Biochemist: What is the starting design, and how does it sit on its target?

The target is thymidylate kinase from the Patescibacteria group: MAHAHRWNRGKLIVVDGSDGVGKGTQVALLVKRLKKDRVRVKTMDFPQYEKNFCGALIRRCLSGTFGNFLNTDPYIASILYAADRFESKTTLEKWLAEGYIVILDRYVSANQMHQGGKIKNARERKKFLAWLDTLEHKALGIPRPDLVLYLHLPVPISLKLLKERRRTHARRKKLDLAERNRRHLENTQKTAIQFLRKNPQWKKITCFNRKVVLSRERIHEMVYEMVKQTLN

The starting binder is a 74-residue minibinder: MTIEELLKEFEEETDDLKKSNKDVELAILLLKDRLKELEEEGTEEAKKNIKKLKQIIELMEEDVKEKEEEIAKQ

The two are predicted to dock like this:
């Protein structure tokens, strides 16, 4: 075994996308399928609400302790989310060095889309996104993704699904203003489309046909095929 | 301590509790830099964010202090 850290380097695969699309379900299905294929897989979701201090702080902020956190300055929010990921950096680097395929439920992509989406002025948004890239990947050294899967739903469908979740799940699951704020969702999606156009590691998974959401099984097969292509 | 110096100490640290504390200290420094920028803006929106930010920093500083006390017991 010559040099394990250079041999069989792992891949970092991010699952992100439209609110209400079922990112967590798709991560679980993907992980199960890859394990059945005998792929060495690790998974993590962000924020790390249970394990990281900044993750728990973010959860407390989202509960409304300090007012509406979703309208908070994008730089403040981004620093907190980046610190949460930074606390997990050593674990991610270890997994990648050991050759694991690492599947993440959200990542830097969430800051890029949601915090960038708060900034109306295109020049200021570009400045923010450049600052964010420098903070997360250069200053903090958080690993860059090999693939970002953007699970796409049009905003009207996303809003409908979020409203239905409020009626059928725990009363306080996460019915915050940003998930239900149509304008914010539209701006987040516009930022995501910009990343899809400029970044070859970003791939869109269209999770609907006409106006109907595809089944989770159908979406899973699309996700799985895209991942298999990246692994080859 | 500068952000660069703290990042170097973080990368060299092997104790989980000490690493976690250094991460929070780094976040505090970044947030204090943002606080200074917001104070210079002077807008009503900036004032709202300053209030939230000071509360968040205070909680983070309390956590750092508690972890320092825990580390001292090791």
């Amino acid at each position: 075994m010559a040099h394990a850290h250079r041999w069989n380097r792992g891949k970092l695969i991010v699952v992100d996308g439209s609110d209400g699309v079922g990112k967590g379900t798709q991560v679980a299905l993907l992980v199960k399928r890859l394990k059945k294929d005998r792929v060495r897989v690790k998974t993590m979701d962000f924020p790390q609400y249970e394990k990281n201090f900044c993750g728990a702080l973010i959860r407390r902020c989202l509960s409304g302790t300090f007012g509406n956190f979703l309208n908070t300055d994008p730089y403040i929010a981004s620093i907190l989310y980046a610190a949460d990921r930074f606390e997990s950096k050593t674990t991610l680097e270890k997994w990648l060095a050991e050759g694991y395929i690492v599947i993440l439920d959200r990542y830097v992509s969430a800051n890029q889309m949601h915090q960038g989406g708060k900034i109306k002025n295109a020049r200021e948004r570009k400045k923010f996104l450049a600052w964010l890239d420098t903070l997360e990947h250069k200053a903090l050294g958080i690993p860059r993704p090999d693939l970002v899967l953007y699970l796409h739903l049009p905003v009207p469908i996303s809003l409908k699904l979020l409203k239905e979740r409020r009626r059928t799940h725990a009363r306080r699951k996460k019915l915050d203003l940003a998930e239900r704020n149509r304008r914010h969702l539209e701006n987040t999606q516009k930022t995501a489309i910009q990343f899809l156009r400029k970044n070859p590691q970003w791939k869109k998974i269209t999770c609907f046909n006409r106006k109907v959401v595809l089944s989770r099984e159908r979406i899973h097969e699309m996700v799985y095929e895209m991942v298999k292509q990246t692994l080859n | 301590m500068t952000i660069e110096e703290l990042l170097k100490e973080f990368e060299e640290e092997t104790d989980d509790l000490k690493k976690s504390n250094k991460d929070v200290e780094l976040a505090i420094l970044l947030l204090k830099d943002r606080l200074k920028e917001l104070e210079e803006e002077g807008t009503e929106e900036a004032k709202k964010n300053i209030k939230k930010l000071k509360q968040i920093i205070e909680l983070m500083e309390e956590d750092v202090k508690e972890k320092e006390e825990e580390i001292a017991k090791q």

Structural biologist: All structures and outcomes here are computed, with nothing measured in a lab. The binder lays three helices against a mostly helical, largely hydrophobic surface. Its first helix reaches target F86 and K89. Its second runs from target E87 past I79 to D73, and its third covers target F53, F66 and I76.

Biochemist: Take R34K first. Binder R34, in the second helix, forms a salt bridge with target D73 and lies against Y75.

Structural biologist: That is a predicted loss. The lysine still meets Y75 but loses the bridge, and binder E11 and L31 part from target K89 and I76. Positive charge alone seems insufficient; arginine's reach and broad guanidinium group probably suit D73 better.

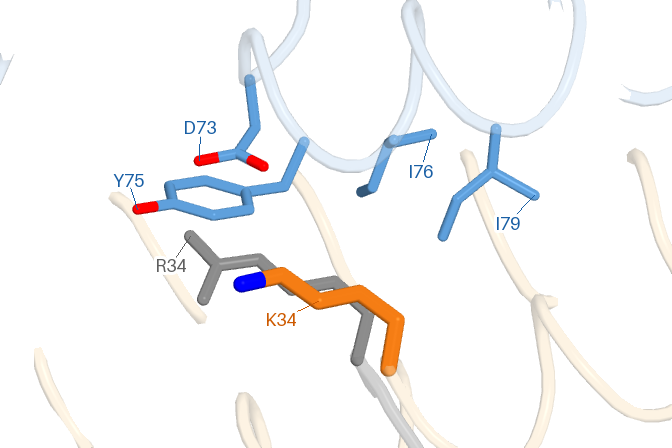
R34K near target D73 and Y75, with the old side chain gray, the new one orange and target residues blue. In every panel, a dashed line is a polar contact in that particular model; the discussion ignores those that don't recur across predictions.

Biochemist: What about R34E with K67D? Binder K67, in the third helix, only grazes target F53.

Structural biologist: The predicted loss is large, and the binder's placement becomes too uncertain to read contacts. Glutamate would face the like charge of target D73, a plausible cause, though K67D may contribute.

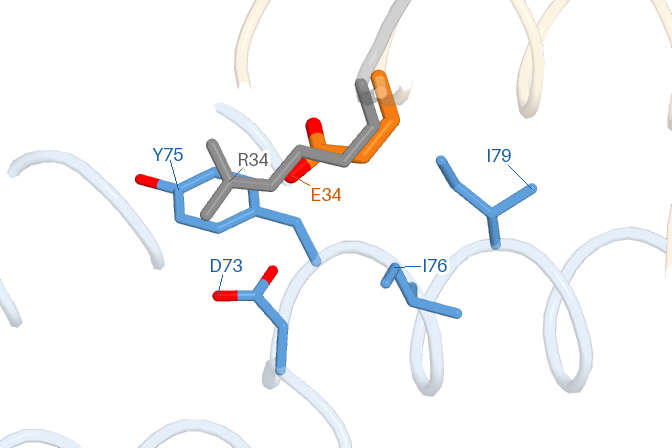
R34E with target D73, Y75, I76 and I79.

Biochemist: Next is S20N. That second-helix serine hydrogen-bonds to target E87.

Structural biologist: It is predicted to diminish binding. Asparagine only brushes E87, and binder E11 loses its salt bridge. The small hydroxyl may fit this spot better than a longer amide.

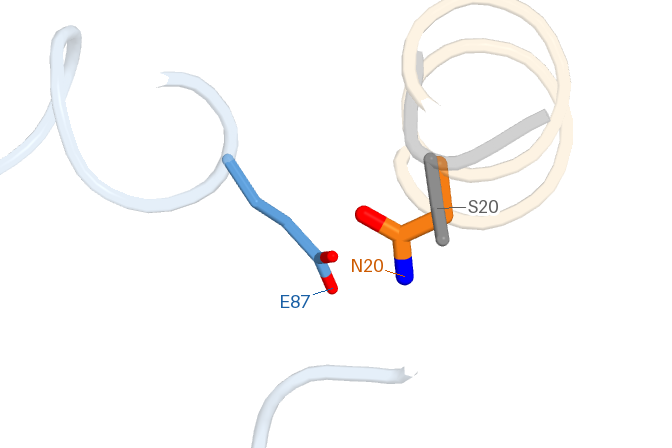
S20N beside target E87.

Biochemist: And L38Y with L59R? Binder L38 lightly touches target D73 and I76, while binder L59 rests on target F66.

Structural biologist: The pair gives a predicted loss, with no dependable pose. Arginine would bring charge to a hydrophobic contact, and tyrosine might crowd its neighbors, but their effects can't be separated.

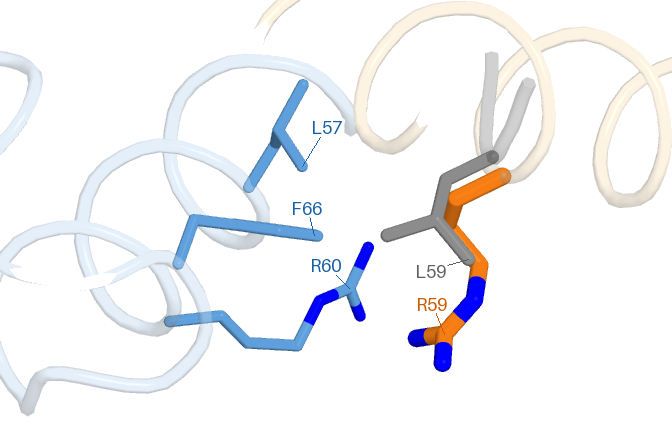
L59R with target L57, R60 and F66.

Biochemist: Then E11W with V24F. Binder E11 pairs with target K89, close to the like-charged E93, and binder V24 meets target F53.

Structural biologist: This design is predicted to diminish binding. The tryptophan finds no lasting partner, while the phenylalanine reaches target F53 and C54. Binder L7 picks up target A139, but binder D23, L30 and M60 lose packing against target E87, L135 and F53, respectively. The added bulk may unsettle the surrounding fit.

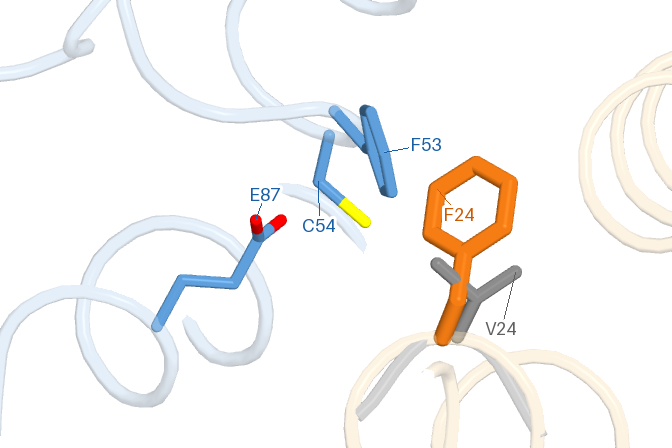
V24F with target F53, C54 and E87.

Biochemist: How does S20P fare, again replacing the serine bonded to target E87?

Structural biologist: It brings a predicted loss. Proline makes no stable target contact, and the first helix shifts: binder I3 and L7 find target W131, L135 and A139, while binder L7 and F10 leave target F86 and the E11 bridge breaks. Proline lacks the hydroxyl and may also distort the helix.

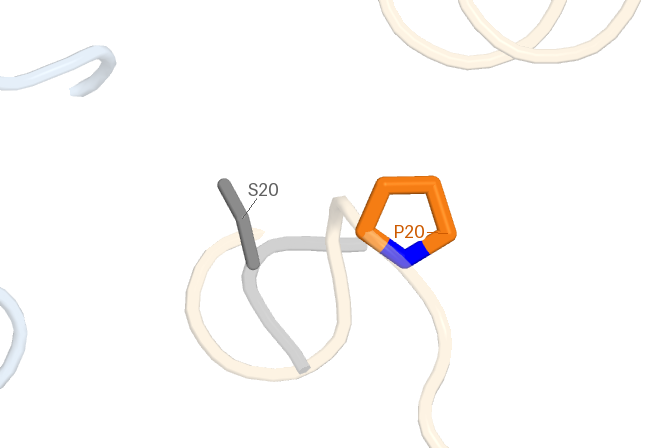
S20P, with the old binder laid onto the new pose and no target residue close enough to draw.

Biochemist: What does L26E do? This second-helix leucine sits against target F86 and L140.

Structural biologist: The substitution is predicted to diminish binding, and the pose is unreliable. A carboxylate against those hydrophobic residues would probably shed water without finding a partner.

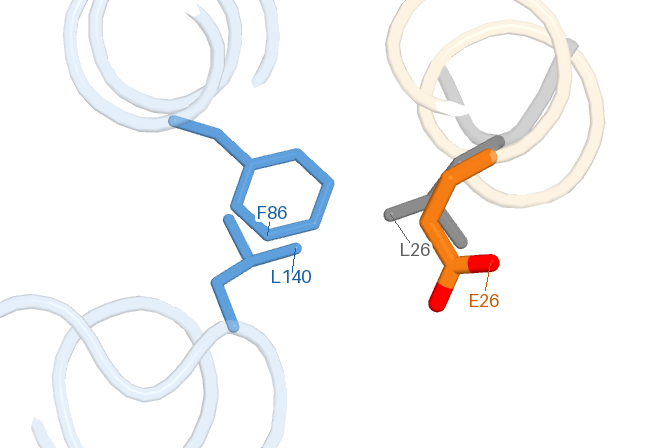
L26E with target F86 and L140.

Biochemist: Suppose that leucine changes through L26G, together with E11F at the glutamate paired with target K89.

Structural biologist: Here too there is a predicted loss. Neither new residue keeps hold of the target, and binder L7 and F10 come off target F86. This fits a need for a hydrophobic side chain at position 26, although E11F could share the blame.

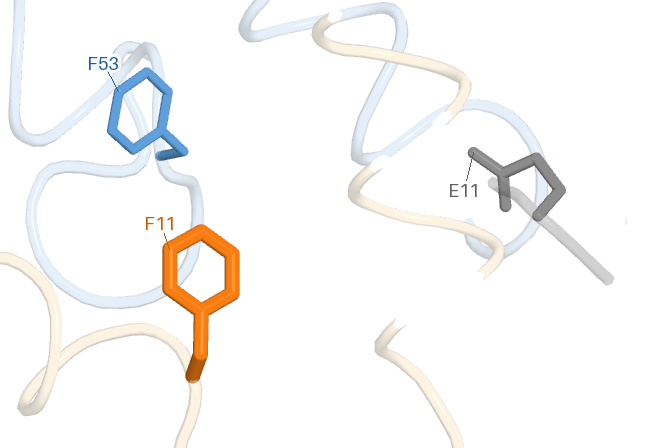
E11F with target F53, the old binder laid onto the new pose.

Biochemist: One turn along is L30G. Binder L30 contacts target I79 and L135.

Structural biologist: A predicted loss follows, without a trustworthy placement. Glycine would leave that hydrophobic patch uncovered and could weaken the helix.

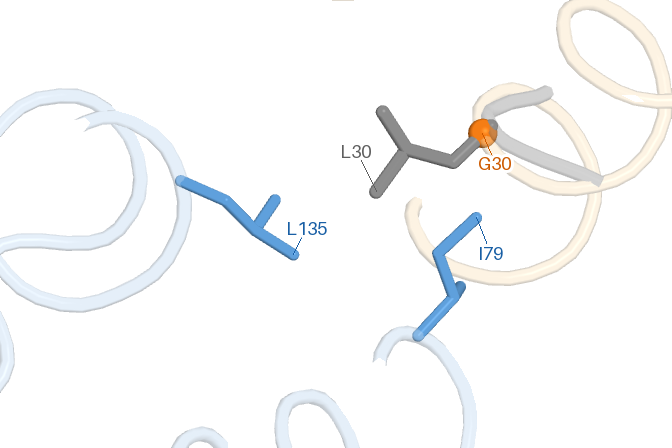
L30G with target I79 and L135.

Biochemist: And L53Y, in the third helix, where the leucine nestles against target I76?

Structural biologist: Tyrosine there is predicted to diminish binding. The pose is too doubtful for contacts to explain why, though the larger, rigid ring may not fit.

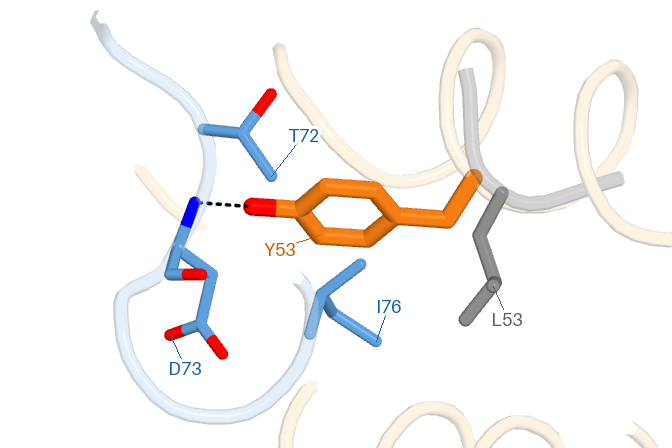
L53Y with target T72, D73 and I76.

Biochemist: Now F10W with L30W. Binder F10 leans on target F86, and L30 is the leucine over target I79 and L135.

Structural biologist: That is a predicted gain, so this design becomes the incumbent and both tryptophans carry forward. Binder W10 keeps target F86, while binder W30 keeps target I79 and L135 and adds A139. The broad indole plausibly fills the patch that glycine left bare, but neither substitution can be credited alone. The gain comes despite losing the E11 salt bridge and the contacts of binder L7 and L26 with target F86 and L140, respectively.

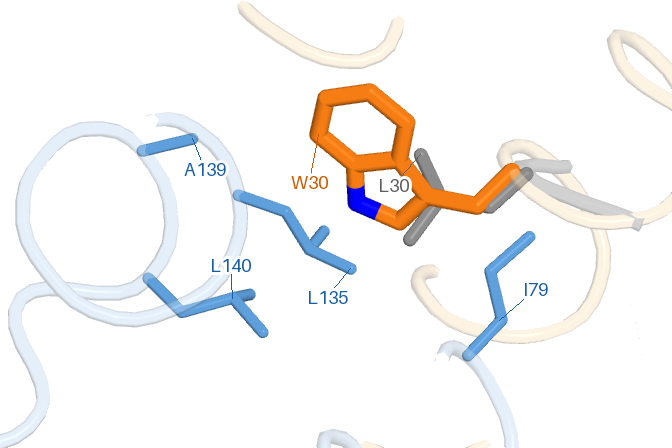
L30W with target I79, L135, A139 and L140.

Biochemist: On that incumbent, consider R34G with N49R. Binder R34 still bridges to target D73. Binder N49 hydrogen-bonds to the D73 backbone and lies against both D73 and I76.

Structural biologist: Together they are predicted to diminish binding sharply, leaving the pose unresolved. Both partners of target D73 change at once, and an arginine at 49 apparently cannot stand in for the one at 34.

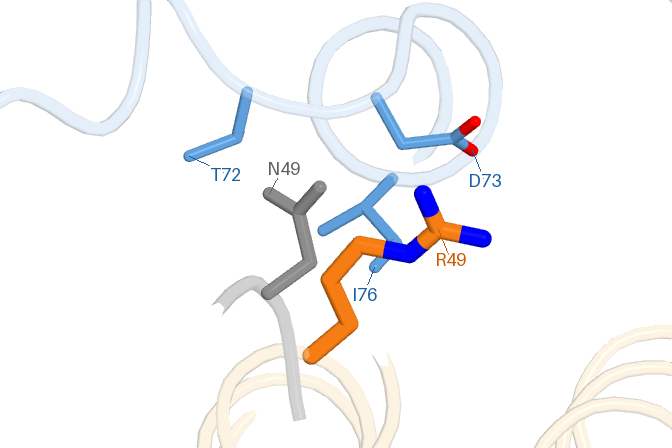
N49R with target T72, D73 and I76.

Biochemist: What of D23K with L31G? Binder D23 sits against target F86 and the like-charged E87, and binder L31 covers target I76 and I79.

Structural biologist: The result is a large predicted loss. The lysine keeps both neighbors and adds a salt bridge and backbone hydrogen bond to target E87, but the glycine scarcely reaches I79. Binder I56 and M60 lose target F66 and L57, although binder L7 gains target A139. Lost hydrophobic packing probably outweighs the better charge match; D23K alone remains untested.

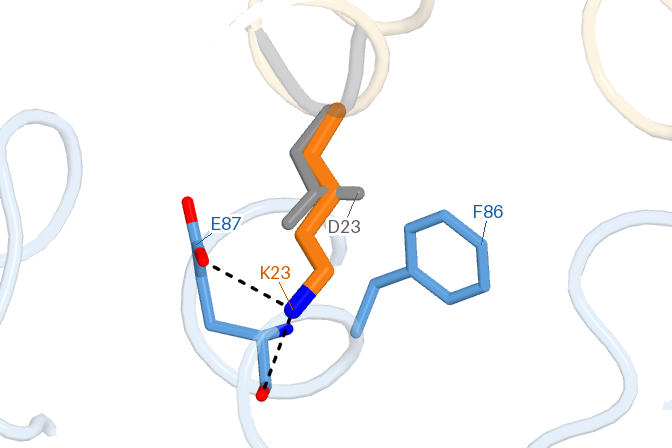
D23K with target F86 and E87.

Biochemist: Next, K52F with I56K in the third helix. Binder K52 hydrogen-bonds to target T72 and the backbone of N68, while binder I56 contacts target F66 and L80.

Structural biologist: The predicted loss is steep, and no placement is convincing. Lysine at 56 would push charge into a hydrophobic patch, which could mask whatever the phenylalanine does.

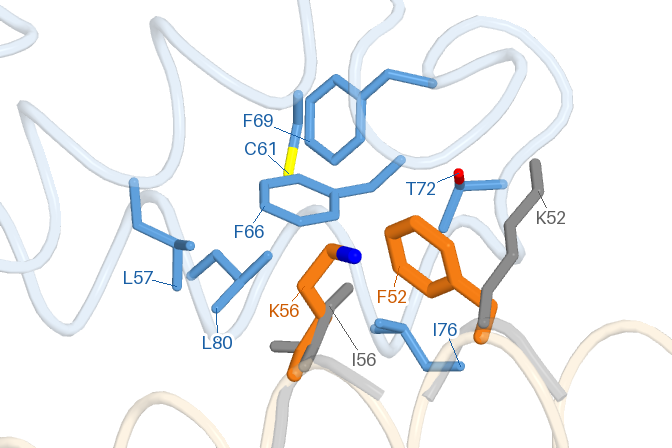
K52F and I56K with target L57, F66, F69, T72 and L80.

Biochemist: How about L38A alone? That leucine has only glancing contact with target D73 and I76.

Structural biologist: It is predicted to diminish binding greatly, and the pose becomes uncertain. Such light contacts don't explain this. Leucine may instead support the binder's own helical bundle, which could also account for the design containing L38Y.

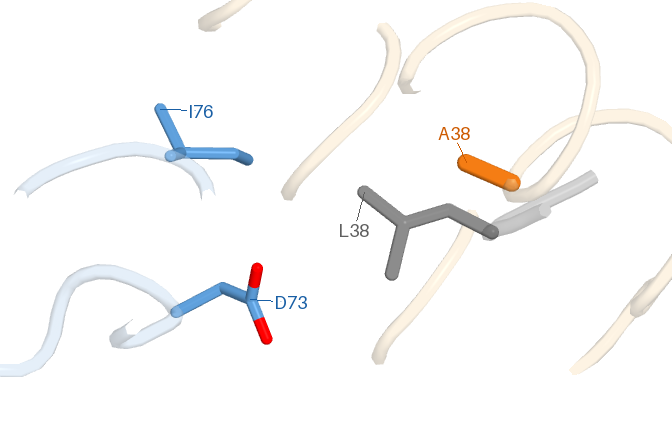
L38A with target D73 and I76.

Biochemist: And K52Y, replacing the lysine bonded to target N68 and T72?

Structural biologist: It is predicted to boost binding substantially and joins the incumbent. Tyrosine trades those hydrogen bonds for packing against target F66, G67, F69 and T72, while binder N49 releases target I76. A flat ring seems to suit this loop's aromatic surface better than a flexible lysine. That points toward I56K as the trouble in the K52F design, though tyrosine's hydroxyl could also matter.

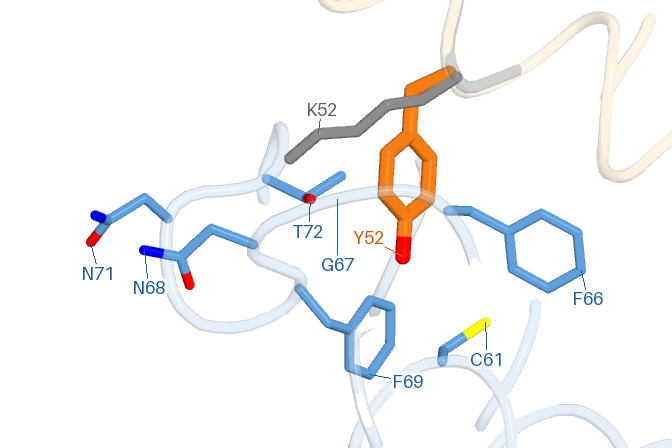
K52Y with target F66, G67, N68, F69 and T72.

Biochemist: Which design comes out best overall?

Structural biologist: The one carrying F10W, L30W and K52Y, a large predicted gain over the start, with a confidently modelled interface.

Its sequence is: MTIEELLKEWEEETDDLKKSNKDVELAILWLKDRLKELEEEGTEEAKKNIKYLKQIIELMEEDVKEKEEEIAKQ

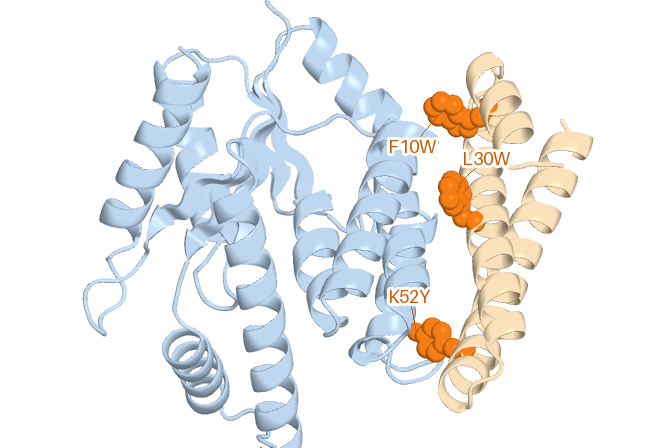
The whole final complex, with the target pale blue, the binder pale orange and side chains that differ from the start as orange spheres.

Biochemist: So what does this target want from a binder?

Structural biologist: The predictions favor broad hydrophobic coverage, with aromatics in selected places: tyrosine at binder position 52 against the target's F66 to T72 loop, and, as a pair, tryptophans at 10 and 30 over target F86 and the I79, L135 and A139 patch. Around them, they favor keeping binder L26 on target F86, L31 and L53 on target I76, and V24, I56, L59 and M60 across target F53, L57 and F66.

The best-supported polar anchor is binder R34 on target D73, with binder N49 alongside. The starting polar bonds from binder E11 and S20 are absent from the final interface, although no design replacing either residue improves. The predictions argue against charge or glycine at the hydrophobic positions, tyrosine at 53, proline at 20, and shrinking binder L38, however little of the target it touches.